# Mutations in a minibinder against a DUF222 domain-containing protein

The target is a DUF222 domain-containing protein from Microbacteriaceae.

Target sequence: MSFGQRELEGMIARGELEECPPDAAGADKLIAKARVHHATAAAVVGTDPETAADALHAGNRKALEAVLLARGLRPTKSGGHIAARDGVKVTIGGGRTLRVYDVVRRVRHEGDYLSADSDVDPEDVTANLGDSEALVDSCAAAKDAVPVFVRGRR

Starting binder sequence: MSRKAKVVEAVADVHPGLLTGDPEDARAFLASLPPRLQGIVNIYKKPIRAALTGDDDDLESLREWVASVPGNPDLRALFRATLLAELAKQ

Folding the sequences together gives this model.
Amino acid sequence: MSFGQRELEGMIARGELEECPPDAAGADKLIAKARVHHATAAAVVGTDPETAADALHAGNRKALEAVLLARGLRPTKSGGHIAARDGVKVTIGGGRTLRVYDVVRRVRHEGDYLSADSDVDPEDVTANLGDSEALVDSCAAAKDAVPVFVRGRR
Amino acid sequence: MSRKAKVVEAVADVHPGLLTGDPEDARAFLASLPPRLQGIVNIYKKPIRAALTGDDDDLESLREWVASVPGNPDLRALFRATLLAELAKQ
């Protein structure tokens, strides 16, 4: 099973991902932190939806990074906000739960504007809690199943 | 239309090749997998089972999963076998 070998080699060649030491225990910690961040998002969304959106996004990103770290990969600065998603997509595929990463990232980005009219809508956070939990659950299973990435592996 | 028929139609609309093959061969393939790959099979079971028992949002989620696996032959083989085995339980 190649788990996206050719696609990952392409991402590395384009400078979107880079190799790092694989770390299964670190991947476990990232999933645990993702769940804590999501619990924070749910707890504060009614009073501070901007912080809730930040926490929800941080949790989703850590879940994606856990899968990559278990493989010995990480996003580069150049790869940024897309490389983590695409790296996981080529590893295990994805659906609505993987799409939630981009949705929540956009919700958080709208809250970054410095104006009174740029507030994060708490319903945009609440509507994405379920799909975000499913994302973390899929990443938690995937980190235990995926092989370490080895460049040049046929 | 039955729920199973809606699932088959949703898969056929995106990637009809995932519906080809014998469910007995699919079950044998899944049984032959190393234990660590059962985690990936379990990931794929979730959207398939949700589509078989759920609503149109669950069917759309299945379409998105189906669309994401065709570019990787190994993921396609795992997803196809999982799908055929789940459909045969209906």

All structures and binding effects described here are computed, not measured.

## Step 1: P23E+L37Q+W65Y

With P23E+L37Q+W65Y, predicted binding is much weaker than for the starting binder, which remains the working design. Before mutation, binder Leu37 rests against target Phe3, binder Trp65 covers the target's Gly93–Gly95 loop, and binder Pro23 has no consistent contact. The variant cannot be placed reliably on the target. A polar residue at 37 and a smaller ring at 65 could each weaken packing, but their effects are not separated here.

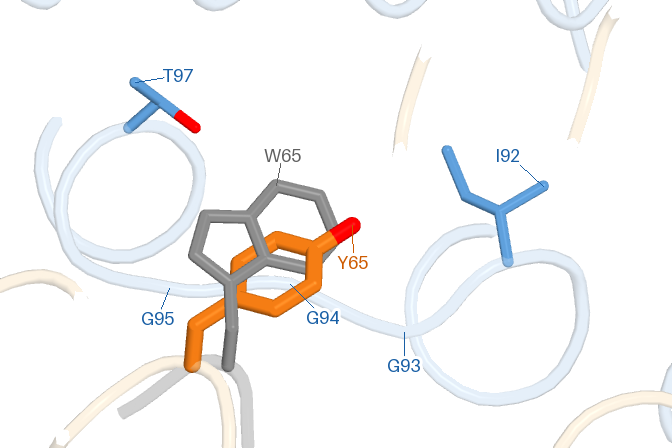
W65Y near target Ile92 and Gly93–Gly95, with the variant laid onto the earlier pose, the old side chain gray, the new one orange and target residues blue. Dashes in these pictures mark polar contacts in a single prediction; the text counts only contacts that most of the models share.

## Step 2: Y44F

Y44F greatly weakens predicted binding and is discarded. Tyr44, in binder helix 3, lies against target Ile92 and hydrogen-bonds to its backbone. Phenylalanine keeps the ring but lacks the hydroxyl, and the complex no longer has a dependable geometry. The hydroxyl therefore appears to be an important anchor.

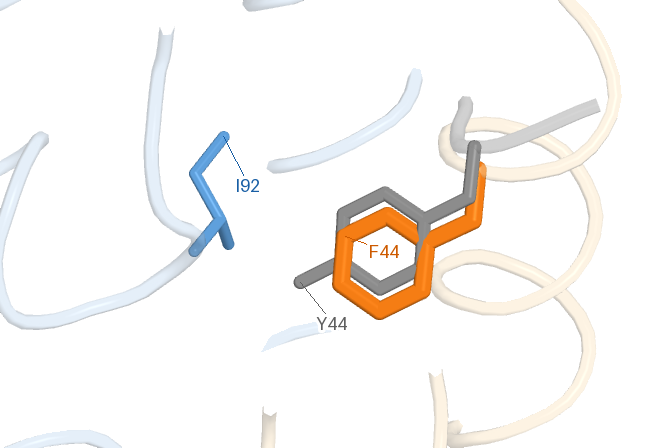
Y44F beside target Ile92.

## Step 3: R36Q+L37N+I40Q

Predicted binding is far weaker with R36Q+L37N+I40Q, so the working design stands. In binder helix 3, Arg36 hydrogen-bonds to the backbone of target Ala145, Leu37 meets target Phe3, and Ile40 touches both. With amides at all three positions, no trustworthy binding mode emerges. Polar groups probably suit this nonpolar patch poorly, although no single mutation can be blamed.

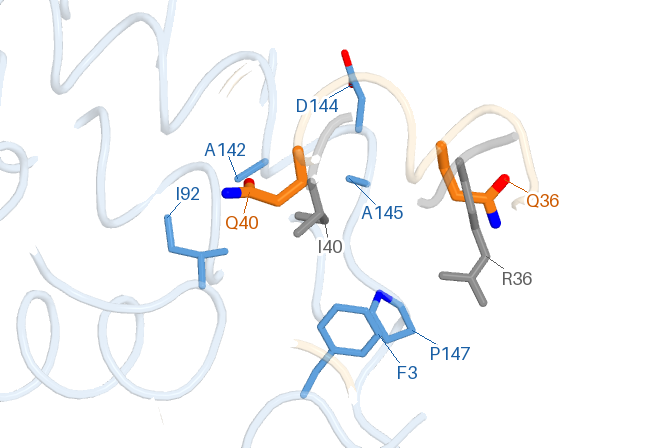
I40Q and R36Q with target residues including Phe3, Ile92 and Ala145.

## Step 4: V11I+S61D+W65Y

The combination V11I+S61D+W65Y gives weaker predicted binding and is not kept. Binder Val11 has no regular target contact, while binder Ser61 only grazes target Gly95 and Arg96. An aspartate might be expected to attract that arginine, but the variant's placement is too uncertain to tell. W65Y is shared with step 1, which casts suspicion on the smaller ring without isolating its effect.

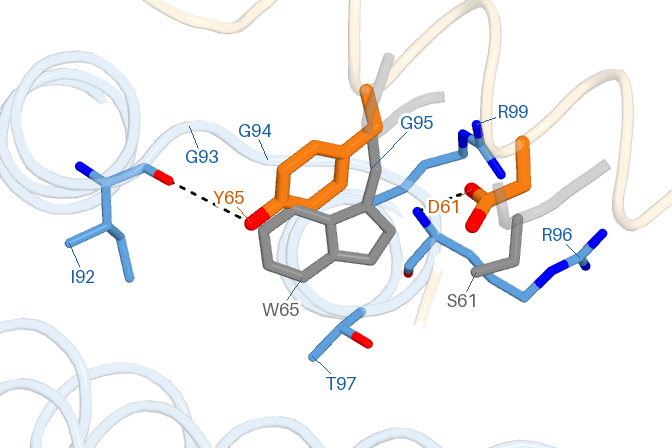
W65Y and S61D near target Gly93–Gly95, Arg96 and Arg99.

## Step 5: S68N

S68N makes predicted binding much weaker and is dropped. Ser68, in binder helix 4, sits against target Gly93 and Gly94 and hydrogen-bonds to the Gly94 backbone. Asparagine can also form hydrogen bonds, yet this variant has no well-defined position on the target. Its extra bulk may prevent the close approach that serine allows.

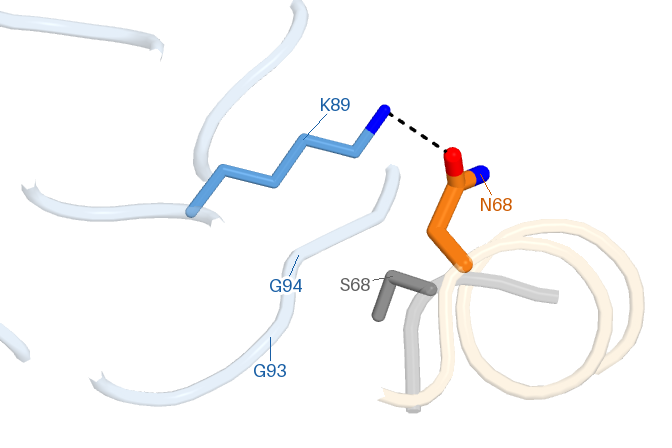
S68N beside target Lys89, Gly93 and Gly94.

## Step 6: W65R

For W65R, predicted binding is again far weaker, and tryptophan is retained. The target's Gly93–Gly95 stretch has no side chains, so the flat indole of binder Trp65 can lie directly on its backbone. The arginine variant yields no reliable complex. A flexible, charged chain is probably a poor substitute for that broad surface.

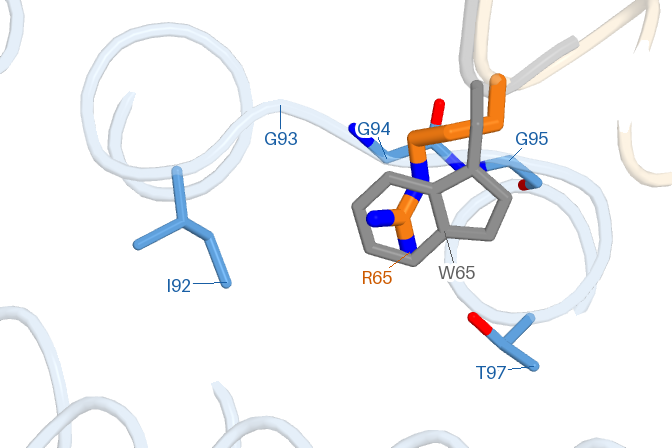
W65R near target Gly93–Gly95, with the variant laid onto the earlier pose.

## Step 7: A50D

Predicted binding is stronger with A50D, and this variant becomes the working design. Ala50, in binder helix 3, has no consistent target contact, whereas Asp50 just reaches target Arg96. Elsewhere, binder Ser61 gains a hydrogen bond to the Arg96 backbone, and binder Leu37 and Ser68 pick up contacts with target Met1 and Lys89, respectively. Negative charge near the arginine may help the whole interface settle.

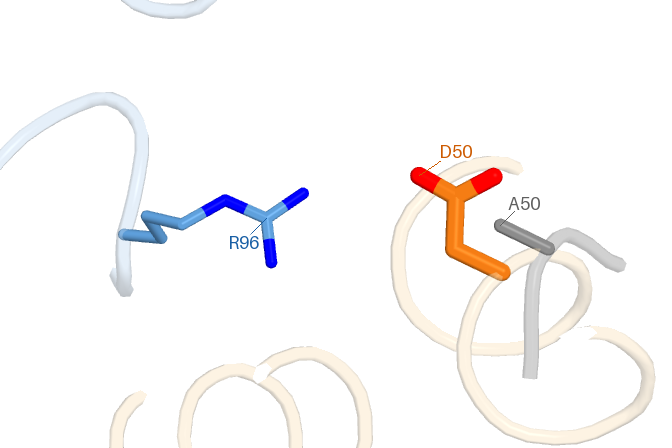
A50D near target Arg96.

## Step 8: A28R

A28R leaves predicted binding essentially unchanged and is not adopted. Neither alanine nor arginine at this position in binder helix 2 engages the target, which is consistent with the neutral result.

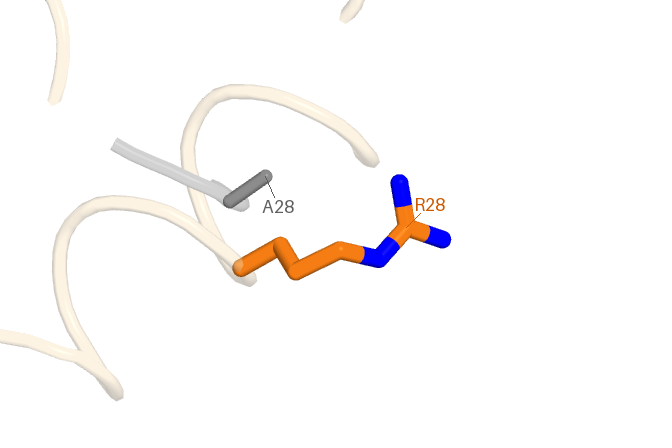
A28R, with no target residue close enough to be drawn.

## Step 9: S68R

With S68R, predicted binding becomes much weaker, so serine stays. In the working design, binder Ser68 fits against target Lys89 and Gly93 and keeps its hydrogen bond to the Gly94 backbone. The arginine variant cannot be positioned with confidence. Repulsion from Lys89 may contribute, but neutral asparagine also fares badly, making limited space the simpler explanation.

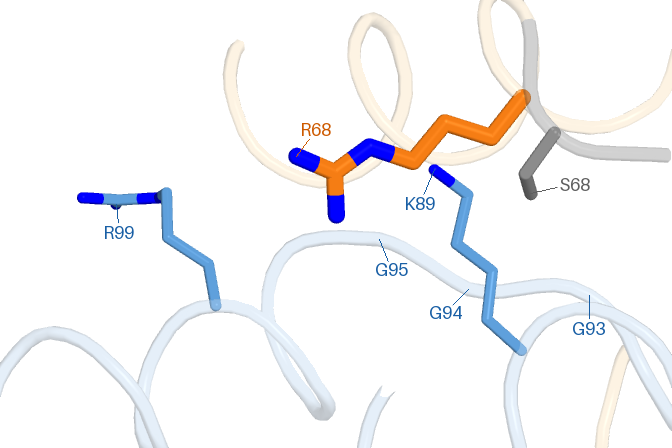
S68R near target Lys89, Gly93–Gly95 and Arg99.

## Step 10: D74S

D74S results in far weaker predicted binding and is rejected. Asp74, in binder helix 5, touches target Met1 and hydrogen-bonds to both the backbone and side chain of target Ser2. Ser74 keeps the Met1 contact but loses those bonds. Binder Asn72 gains a hydrogen bond to Ser2, which apparently does not compensate for the carboxylate's hold on the target's N-terminus.

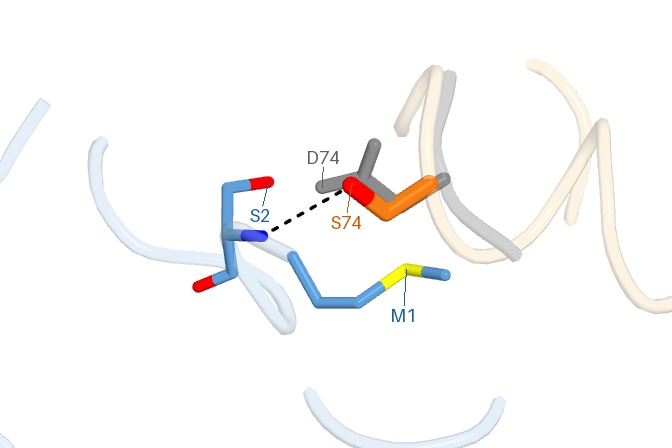
D74S beside target Met1 and Ser2.

## Step 11: D50E

Predicted binding is about the same with D50E, and the working design keeps aspartate. Binder Asp50 only brushes target Arg96, while the longer glutamate forms a salt bridge with it. The similar outcomes suggest that nearby negative charge matters more here than a direct ion pair.

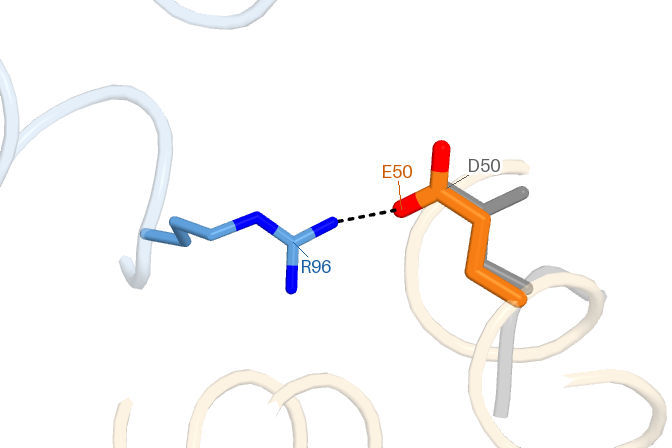
D50E near target Arg96.

## Step 12: P70A

P70A gives much stronger predicted binding and is carried forward. Position 70, at the end of binder helix 4, has no lasting target contact with either residue, so contacts do not explain the gain. Proline restricts the backbone and lacks an amide hydrogen. Alanine may let this helix, which carries Trp65 and Ser68, finish in a more favorable shape.

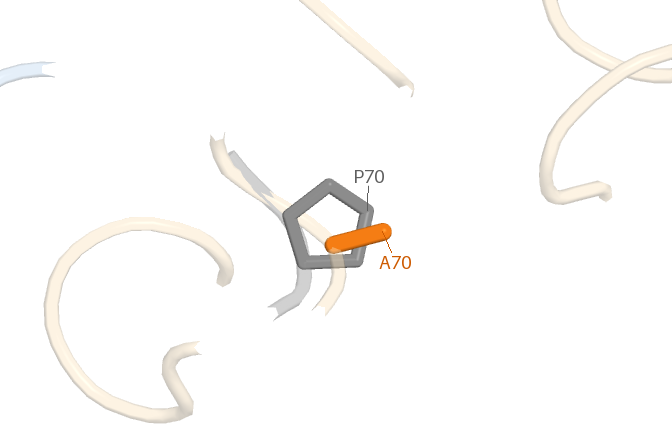
P70A, with no target residue within drawing range.

## Step 13: G71D

G71D makes no appreciable difference to predicted binding and is set aside. This binder loop position stays out of regular contact with the target as either glycine or aspartate, so the added charge has no evident partner.

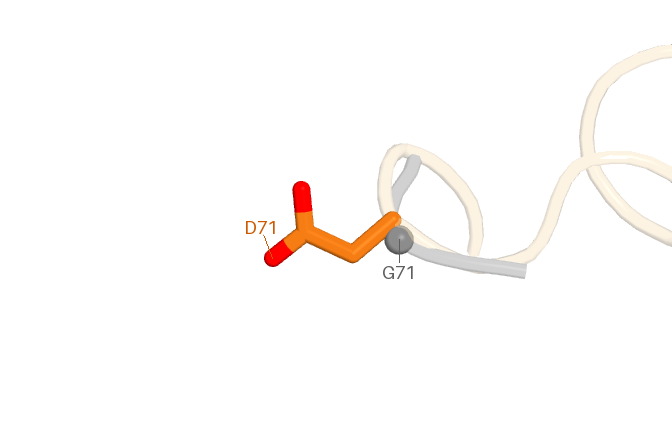
G71D, with no target residue near enough to show.

## Step 14: E60R

With E60R, predicted binding holds roughly level, and the working design is unchanged. Glu60, in binder helix 4, has no persistent target contact. Arg60 lies against target Arg99, bringing like charges together. Arginines can stack, and the added contact may roughly offset the repulsion.

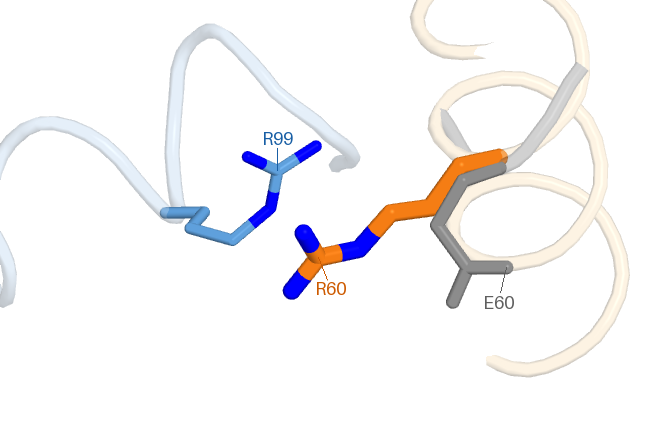
E60R beside target Arg99.

## Step 15: V7A+P47A+E60R

V7A+P47A+E60R strengthens predicted binding, and all three mutations enter the working design. Binder positions 7 and 47, in helices 1 and 3, make no regular target contact before or after, and Arg60 again meets target Arg99. Binder Ile40 gains contact with target Ile92, binder Asp57 reaches target Arg96, and binder Trp65 forms a backbone-to-backbone hydrogen bond with target Gly94. Meanwhile, binder Glu64 loses its contact with target Gly95 and its bond to the Arg96 backbone, and binder Asp74 loses its bond to the target's Ser2 side chain.

Because E60R alone is neutral, the gain presumably involves one or both alanines, perhaps through a change in the binder's fold. Their separate contributions are unknown.

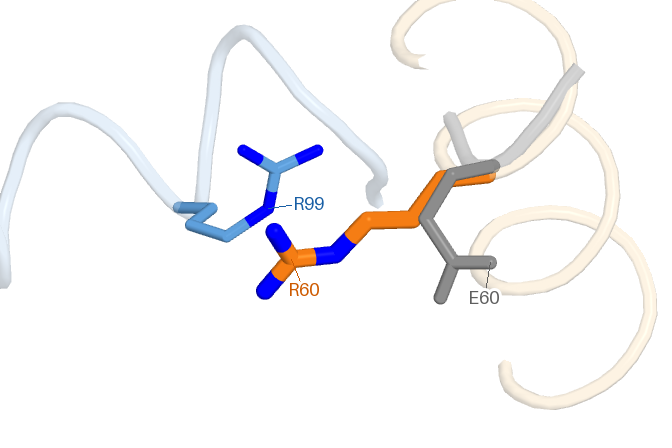
E60R, from the triple variant, next to target Arg99.

## Step 16: I40F

Predicted binding is much weaker for I40F, which is discarded. Binder Ile40 nestles among target Phe3, Ile92 and Ala145. Phenylalanine keeps these partners and also reaches target Val146, so lost contacts do not account for the result. The larger, rigid ring may crowd a site that isoleucine already fills.

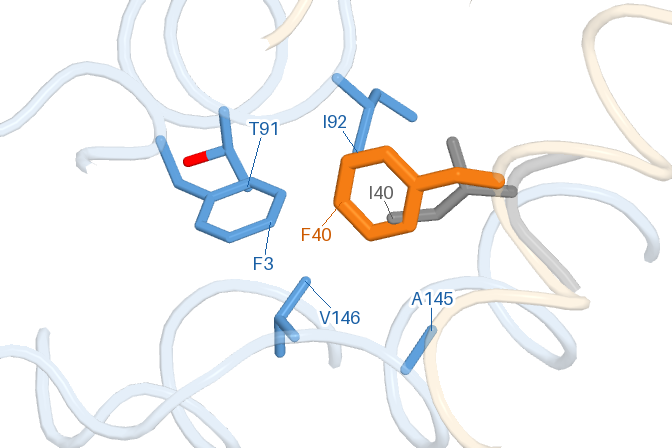
I40F among target Phe3, Thr91, Ile92, Ala145 and Val146.

## Step 17: L37Q

L37Q on its own makes predicted binding far weaker and is not retained. Binder Leu37 lies against target Met1 and Phe3, whereas glutamine keeps only the Phe3 contact. A polar amide appears to fit this hydrophobic surface poorly, which may also explain part of the losses in steps 1 and 3.

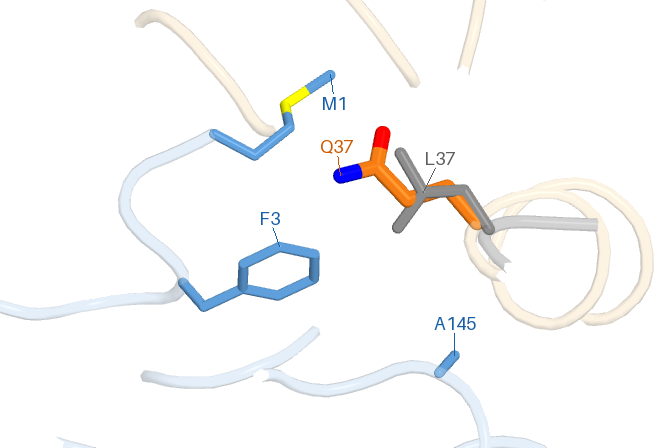
L37Q near target Met1, Phe3 and Ala145.

## Final design and target preferences

The best design overall comes from step 15 and carries V7A+P47A+A50D+E60R+P70A. Its interface is modelled with confidence, and its predicted binding is much stronger than that of the starting binder.

Final binder sequence: MSRKAKAVEAVADVHPGLLTGDPEDARAFLASLPPRLQGIVNIYKKAIRDALTGDDDDLRSLREWVASVAGNPDLRALFRATLLAELAKQ

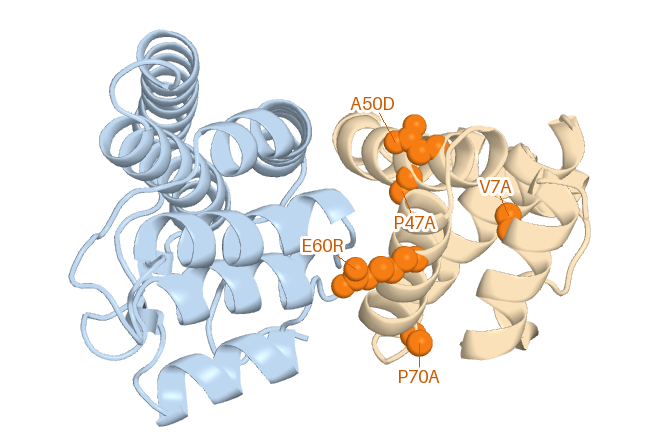
The final complex, with the target pale blue, the binder pale orange and side chains that differ from the start as orange spheres.

The predictions favor aliphatic side chains against the target's nonpolar patch of Met1, Phe3, Ile92 and Ala141–Ala145, which binder Leu37, Ile40, Ile43, Leu75 and Leu78 cover. On the target's Gly93–Gly95 loop, they favor the broad ring of binder Trp65 and the small hydroxyl side chain of Ser68. Binder Tyr44 and Asp74 supply hydrogen bonds to the backbones of target Ile92 and Ser2, respectively.

Target Arg96 and Arg99 appear to suit mainly acidic partners, although binder Arg60 is tolerated. In the final model, binder Asp55, Asp57 and Asp58 form salt bridges with Arg96, and Asp57 and Glu64 with Arg99. An acidic residue at binder position 50 is also favored, as is alanine over proline at 70, though neither is a steady part of the final interface.

The predictions argue against a polar residue at binder position 37, a bulky ring at 40, arginine at 65, larger side chains at 68, and loss of the Tyr44 hydroxyl or Asp74 carboxylate.